# Antibody Fv variants against Acetobacter YjgF

The target is the translation initiation inhibitor YjgF from Acetobacter.

Target sequence: MTQKQQADRALVKQHTPHLKHITGGFVLSGITAPHIKGLDMAEQCRAALEQGVELLAKQGHALHDVTHILCTVADAENFPSCFPVFRQFFPSISPTMTLMWLKDAPSSQPKIIFELVVQEEMLEAQEEDYAF

Starting Fv, numbered sequentially along each chain: VH: EVQLQESGPSLVKPSQTLSLTCSVTGDISSFDMSSWIRKFPGNKLEYMGYIFFGDLTYYHPSLKSRISITRDTSKNQHYLQLSSVTTEDTATYYCANFFEDYWGEGTLVTVSA VL: DIVLTQSPATLSVTPGDSVSLSCRASQSVSNYLHWYQQKSHESPRLLIKYASESVSGIPSRFSGSGSGTDFTLSINSVETEDFGMYFCQQERSVPYTFGGGTKLEIK

The two are predicted to dock like this:
């Protein structure tokens, strides 16, 4: 396997949704728009969060259960176009957020990548059927 | 519920820096954002820019060389600075909260010799 | 920049009339279009968000419709308190822009 093939495989895994269990909850990583060609920042942001909603639902959760978001941004100049999208998906109290900036990202890089953290200490007191 | 109030000088001389403060009270989200909007004579509105969580800023391209938006979260305050003002900067200045659901009362700033 | 064109510039009506205000975008803004009211000596007040979503505390006589490039604010049975300026705003792409406004005035 060439150095380029290893880098390409790592890039694909970085942008493929996956679940990681943690103490007291879970993390959904690699949440991006499923198809990025021809989509601007706002469109990729919406598609990624729609995918996040679907993945959370498979875990018995919704966006209001998310306690922390890591938002990795490859197109900082256009990031403001995401704010109406965030408002629609997080209409009131929002999770804490960490922003990471990627400089000089290739065009094959998604413009925005989400990691959604659900810390279930309070939810476990209310609902005992979550898998962890 | 959020309340916003602009404060600062009402008269600024050309070439000076306009400095305004937005004071925020009420239920403030950790997902905090403050916007600055101005209304020119003749009812033209301009979205000047904002500061977002993690001190990310956005500035209108026509203002980018002259504008600074900063905040002090310990005081629940956001600040607008606009340098090298001219009479074209005479306007009513508003701050607004996260997603512009609540606006301050606005403050008229006149730029005149 | 996305230009928002509001029409008519002035709309003269009698209280009790039903009216429609138009906002046309120079390119698609999807549903990222909001409506504000501004009365004399007051701050703008959000009336409708995302083209058609209601806002808490706004009378039900205000409604919005449209998507893409053509948007309408409807006021069913105008009341005397409704006279003033109405602005549309897009948040689809930066720079965010406002329309030039429609003045609603008593006939």

All structures and changes in binding reported here are predicted, not measured.

1. Light-chain Y32->H changes a CDR-L1 tyrosine that hydrogen-bonds to target R46 and rests against P84 and V85. The predicted outcome is a large loss of binding. The variant cannot be placed reliably, but histidine probably lacks the reach to serve both the arginine and the nonpolar surface.

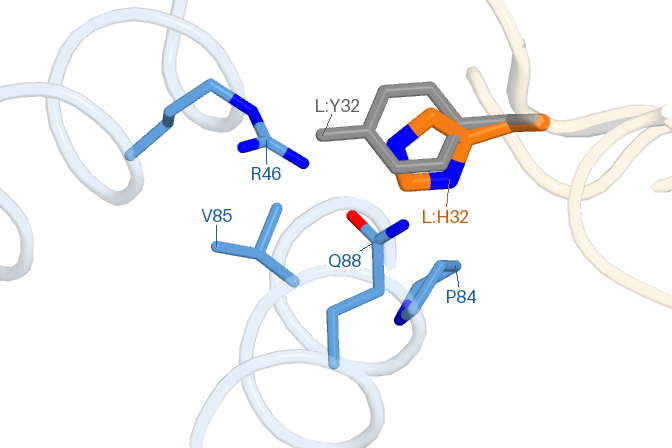
Light-chain Y32->H near target R46, P84 and V85, with the old side chain gray, the new one orange and target residues blue. The close-ups each come from a single predicted structure, whose polar contacts are dashed; the text goes by what most predictions agree on, which may be fewer bonds.

2. Heavy-chain F52->N replaces a CDR-H2 ring lying against target F79, F83 and L99. The result is modelled as a far looser binder than the working design. Its position on the target is uncertain; a small polar amide likely covers this hydrophobic patch poorly.

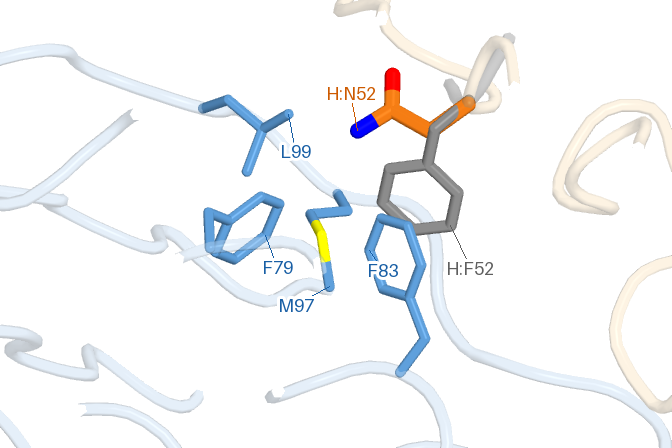
Heavy-chain F52->N near target F79, F83 and L99.

3. Heavy-chain F31->Y comes with light-chain E53->K. The CDR-H1 phenylalanine contacts target F86 and M97, while the CDR-L2 glutamate only grazes Q88. The pair is expected to come out behind the working design. No dependable binding geometry emerges, so the cost could lie in the added hydroxyl, the charge reversal or both.

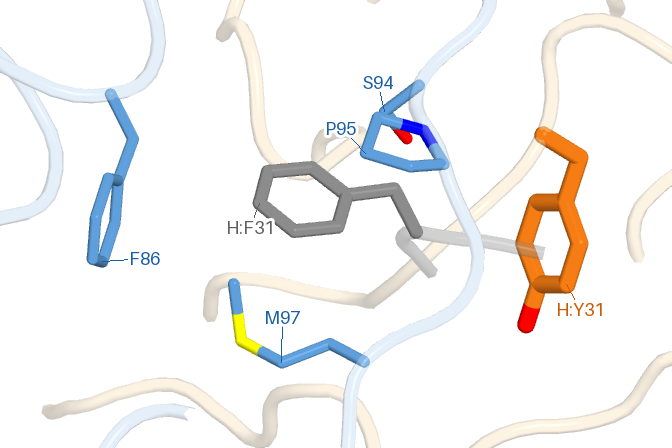
Heavy-chain F31->Y near target F86, P95 and M97.

4. Heavy-chain F31->H and F99->D replace the ring on target F86 and M97 and a CDR-H3 ring on F86 and R87. Under these changes, predicted affinity drops steeply. The modelled complex is unreliable, though making both partners of target F86 polar plausibly sacrifices hydrophobic burial.

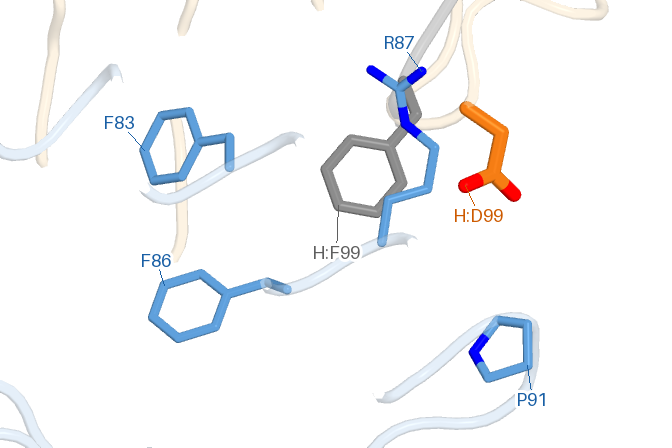
Heavy-chain F99->D near target F83, F86 and R87.

5. Heavy-chain Y50->D and F52->M alter CDR-H2, where the tyrosine covers target P80 and F83 and the phenylalanine meets F79, F83 and L99. The computed outcome is a large loss of binding. The new contacts are uncertain. Losing both rings and bringing a charge to a nonpolar surface may each contribute.

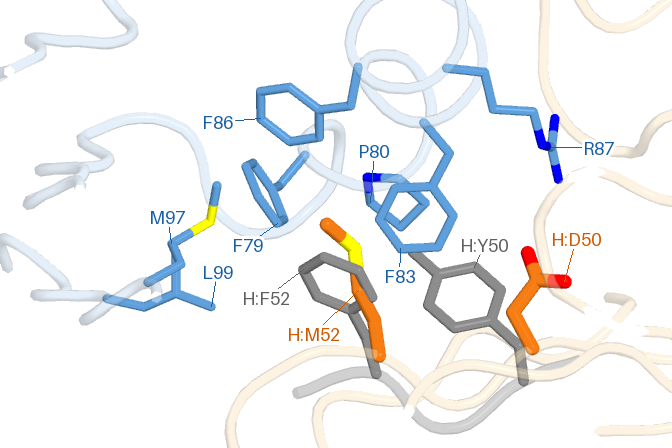
Heavy-chain Y50->D and F52->M near target F79, P80, F83 and L99.

6. Light-chain R92->D and Y96->K alter CDR-L3. The arginine forms salt bridges with target D40 and E43, and the tyrosine hydrogen-bonds to the P80 backbone. This variant is predicted to bind far more loosely than the working design, and it finds no convincing placement. Aspartate would likely repel the acidic pair, although the lysine may also be costly.

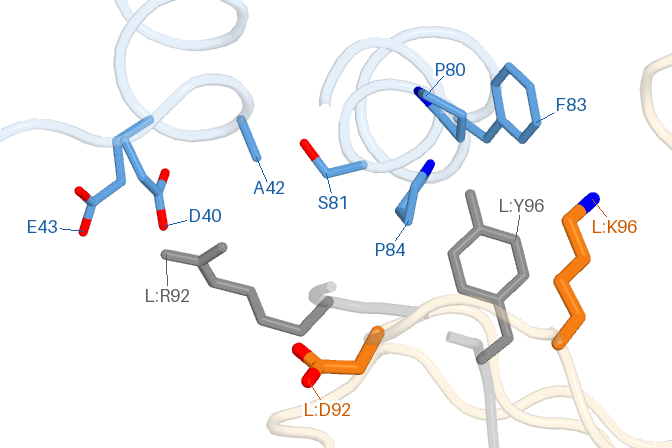
Light-chain R92->D and Y96->K near target D40, E43 and P80.

7. Heavy-chain F31->T and light-chain Y96->D replace the ring on target F86 and M97 and the tyrosine bonded to the P80 backbone. The pair is expected to come out about level with the working design, and is not kept. Neither new residue holds a steady contact, and the Fv shifts. Heavy-chain M33 leaves target F83, heavy-chain Y50 trades packing on P80 for a bond to its backbone, and light-chain Y32 settles against R46. This rearrangement may offset the losses.

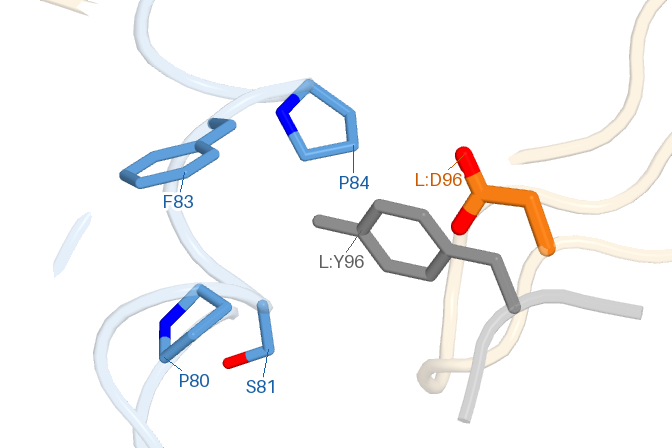
Light-chain Y96->D near target P80, F83 and P84.

8. Heavy-chain F31->W is paired with light-chain Y50->F. The phenylalanine touches target F86 and M97; the CDR-L2 tyrosine lies against P84 and Q88 and hydrogen-bonds to the P84 backbone. Predicted affinity moves upward, and both changes enter the working design. Tryptophan spans target I69, F86, F90, S94, P95 and M97, and both it and heavy-chain S30 hydrogen-bond to the P95 backbone. Light-chain F50 keeps its packing but loses the bond. The indole probably fills a pocket that phenylalanine only partly occupied, though neither change is tested alone.

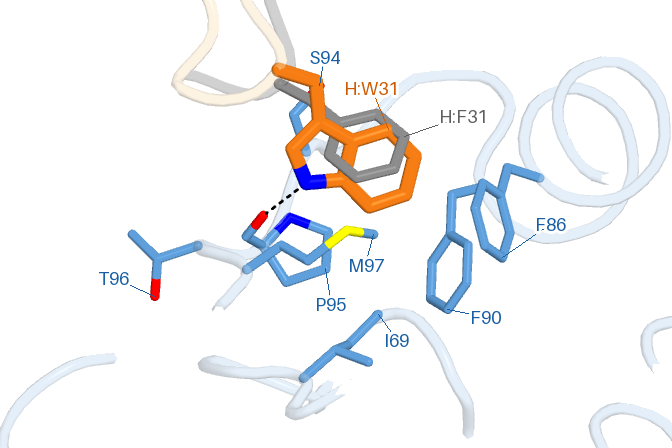
Heavy-chain F31->W among target I69, F86, F90, P95 and M97.

9. Heavy-chain I28->S changes a CDR-H1 residue with no lasting hold on the target. The predicted outcome is no real change in binding, and the working design retains isoleucine. Serine also makes no steady contact, which probably explains the indifference.

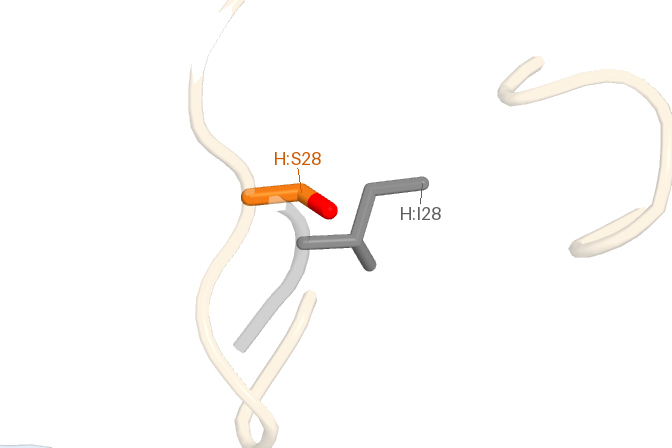
Heavy-chain I28->S, with no target residue close enough to draw.

10. Heavy-chain F98->L comes with light-chain N31->D. The CDR-H3 phenylalanine sits against target F83 and R87, bonding to R87 through its backbone; the CDR-L1 asparagine only brushes Q88. The result is a tighter predicted binder, and both changes are carried forward. Leucine keeps just the backbone bond, while aspartate forms a salt bridge with target R46 and a hydrogen bond to Q88. Heavy-chain F52 and F99 gain packing on target F86, and heavy-chain Y50 replaces light-chain Y96 in bonding to the P80 backbone. Either the charge pair or the repacking could account for the gain.

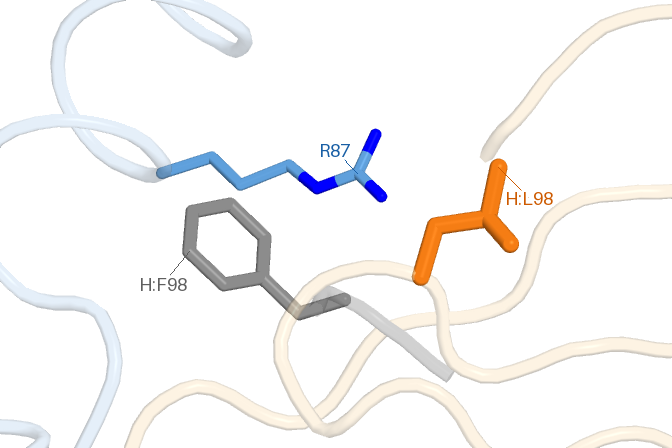
Heavy-chain F98->L beside target R87.

11. Heavy-chain W31->F and light-chain D31->K replace the indole in the pocket around target F86 and P95 and the aspartate engaging R46 and Q88. The pair is expected to fall far behind the working design. No trustworthy arrangement is found, but phenylalanine presumably leaves the pocket underfilled, while lysine would face the like charge of target R46.

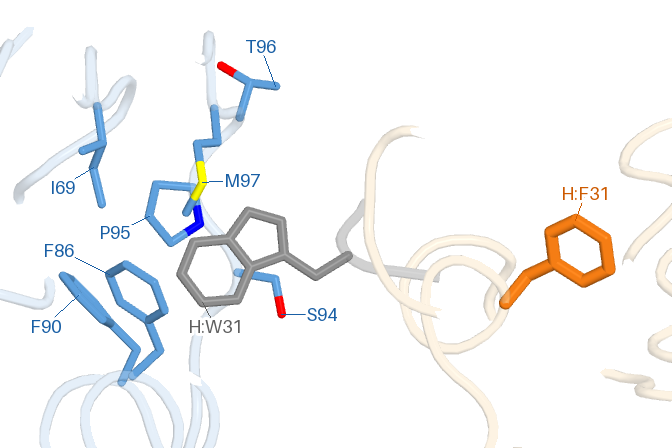
Heavy-chain W31->F among target I69, F86, F90, P95 and M97.

12. Heavy-chain M33->Q changes a CDR-H1 methionine resting on target F83. Computed affinity moves upward, and the working design takes the glutamine. It still rests on F83, so its own contacts do not explain the gain. The loops may seat better: heavy-chain S29 now touches target S92 and bonds through its backbone to S94, and heavy-chain L98 leans on R87, although light-chain D31 loses its bond to Q88.

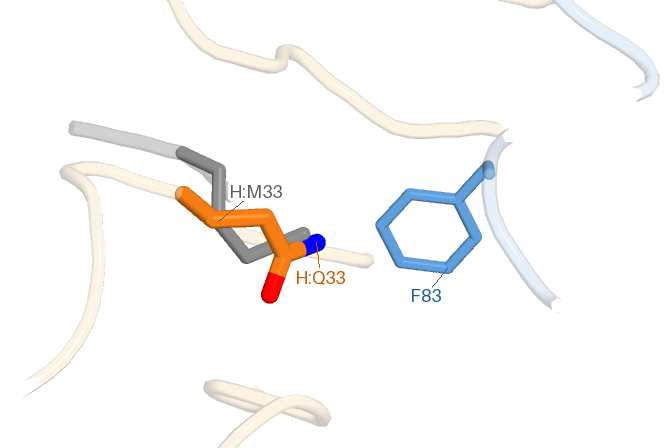
Heavy-chain M33->Q beside target F83.

13. Heavy-chain L56->I changes a CDR-H2 leucine contacting target F79, L99 and W101. The modelled outcome is essentially unchanged binding, so leucine stays. Isoleucine meets the same residues, suggesting that this patch accepts either branching pattern.

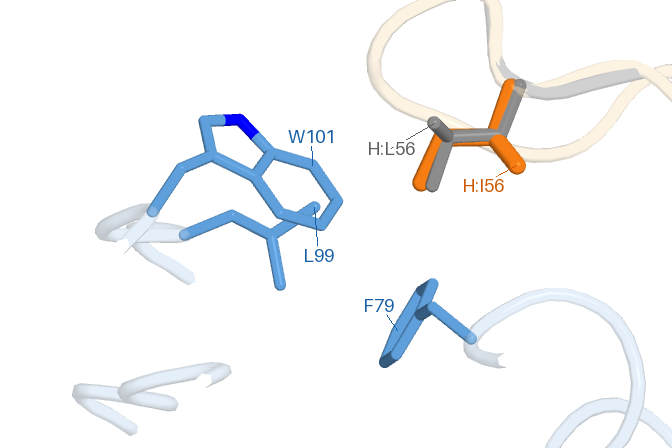
Heavy-chain L56->I near target F79, L99 and W101.

14. Heavy-chain S30->E comes with light-chain E91->Q. The serine skims the target loop from P91 to S94; the CDR-L3 glutamate touches P84 and forms a salt bridge with R87. The result is predicted to be a far looser binder than the working design. Glutamine keeps P84 but loses the salt bridge, and the new glutamate only grazes S94. Heavy-chain S29 and Q33 also lose their target contacts. The missing charge and a disturbed CDR-H1 are both plausible causes.

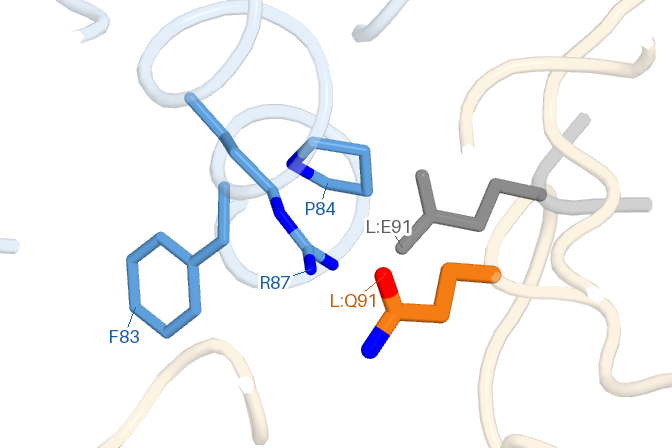
Light-chain E91->Q near target F83, P84 and R87.

15. Heavy-chain L56->I is combined with light-chain V55->A. The leucine contacts target F79, L99 and W101, while the CDR-L2 valine has no steady partner. The pair is expected to come out roughly level with the working design, and is set aside. Isoleucine keeps F79 and L99 but not W101, and alanine makes no lasting contact. The W101 contact therefore seems to contribute little.

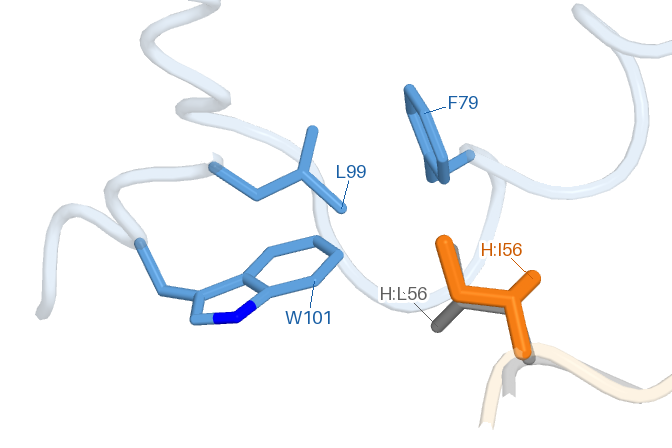
Heavy-chain L56->I, as modelled in this pair, near target F79, L99 and W101.

16. Heavy-chain F53->Q and L56->I replace the CDR-H2 ring on target M97 and L99 and the leucine on F79, L99 and W101. Predicted affinity hardly moves, and neither change is kept. Isoleucine preserves the leucine's contacts, while glutamine only brushes M97 and L99. Heavy-chain L98 gains packing on target F83 and heavy-chain E100 a hydrogen bond to S92, which may compensate for the ring.

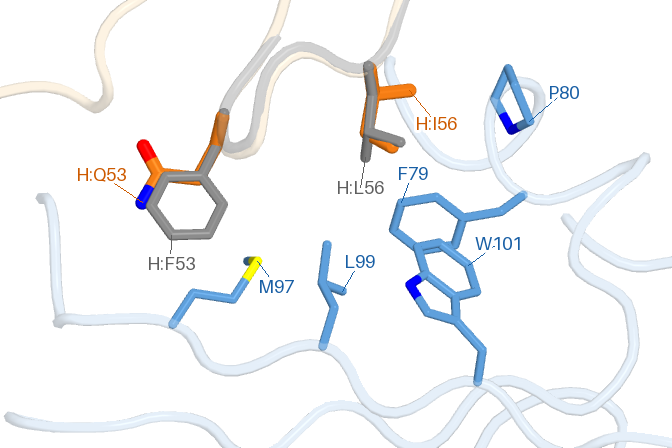
Heavy-chain F53->Q and L56->I near target F79, M97, L99 and W101.

17. Heavy-chain Y50->N comes with light-chain Y96->R. The first tyrosine bonds to the target P80 backbone and covers F83; the second rests on P84. The predicted outcome is a large loss of binding, and the working design stands. Both replacements make only glancing contact with F83, and heavy-chain S29 and W31 lose contacts at target S92 and S94. New packing on target I93 and P80 apparently cannot compensate. Since light-chain Y96 was replaced without net cost in trial 7, losing heavy-chain Y50 or introducing the arginine is the likelier cause.

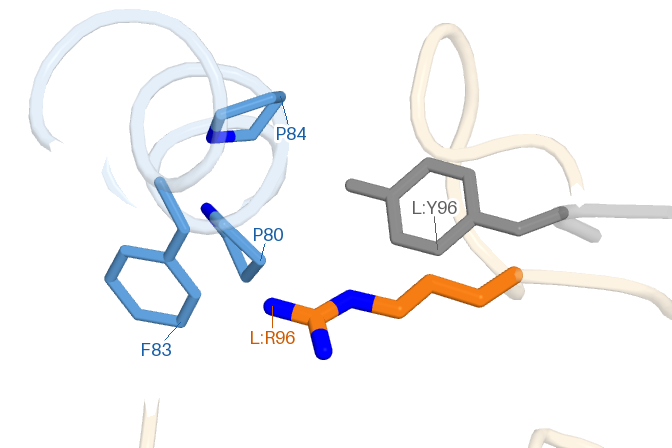
Light-chain Y96->R near target P80, F83 and P84.

The best design overall comes from trial 12 and carries heavy-chain F31->W, M33->Q and F98->L with light-chain N31->D and Y50->F. It is predicted to bind far better than the start, with a confidently modelled interface.

Final sequence: VH: EVQLQESGPSLVKPSQTLSLTCSVTGDISSWDQSSWIRKFPGNKLEYMGYIFFGDLTYYHPSLKSRISITRDTSKNQHYLQLSSVTTEDTATYYCANLFEDYWGEGTLVTVSA VL: DIVLTQSPATLSVTPGDSVSLSCRASQSVSDYLHWYQQKSHESPRLLIKFASESVSGIPSRFSGSGSGTDFTLSINSVETEDFGMYFCQQERSVPYTFGGGTKLEIK

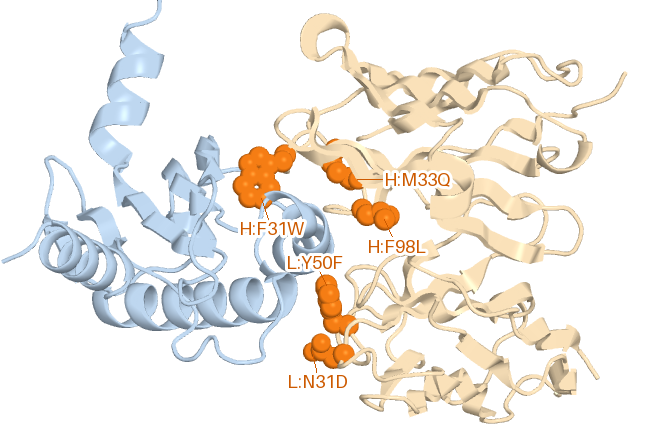
The final complex, with the target pale blue, the binder pale orange and side chains that differ from the start as orange spheres.

The predictions favor aromatic cover over the target helix bearing P80, F83, P84 and F86, supplied by heavy-chain Y50, F52 and F99 and light-chain Y32. They also favor heavy-chain W31 in the pocket around target F86, F90 and P95, and glutamine over methionine at heavy-chain 33. Around this core, the favored charges complement the target: light-chain D31 meets R46, light-chain E91 and heavy-chain D101 meet R87, and light-chain R92 meets D40 and E43.

Heavy-chain 28, 53 and 56 and light-chain 55 appear to tolerate the substitutions tried. The predictions argue against small polar replacements for the core rings, removing or reversing the paired charges, and basic residues at light-chain 96. Most of these preferences rest on paired changes; only those for light-chain Y32 and heavy-chain F52 and Q33 come from single substitutions.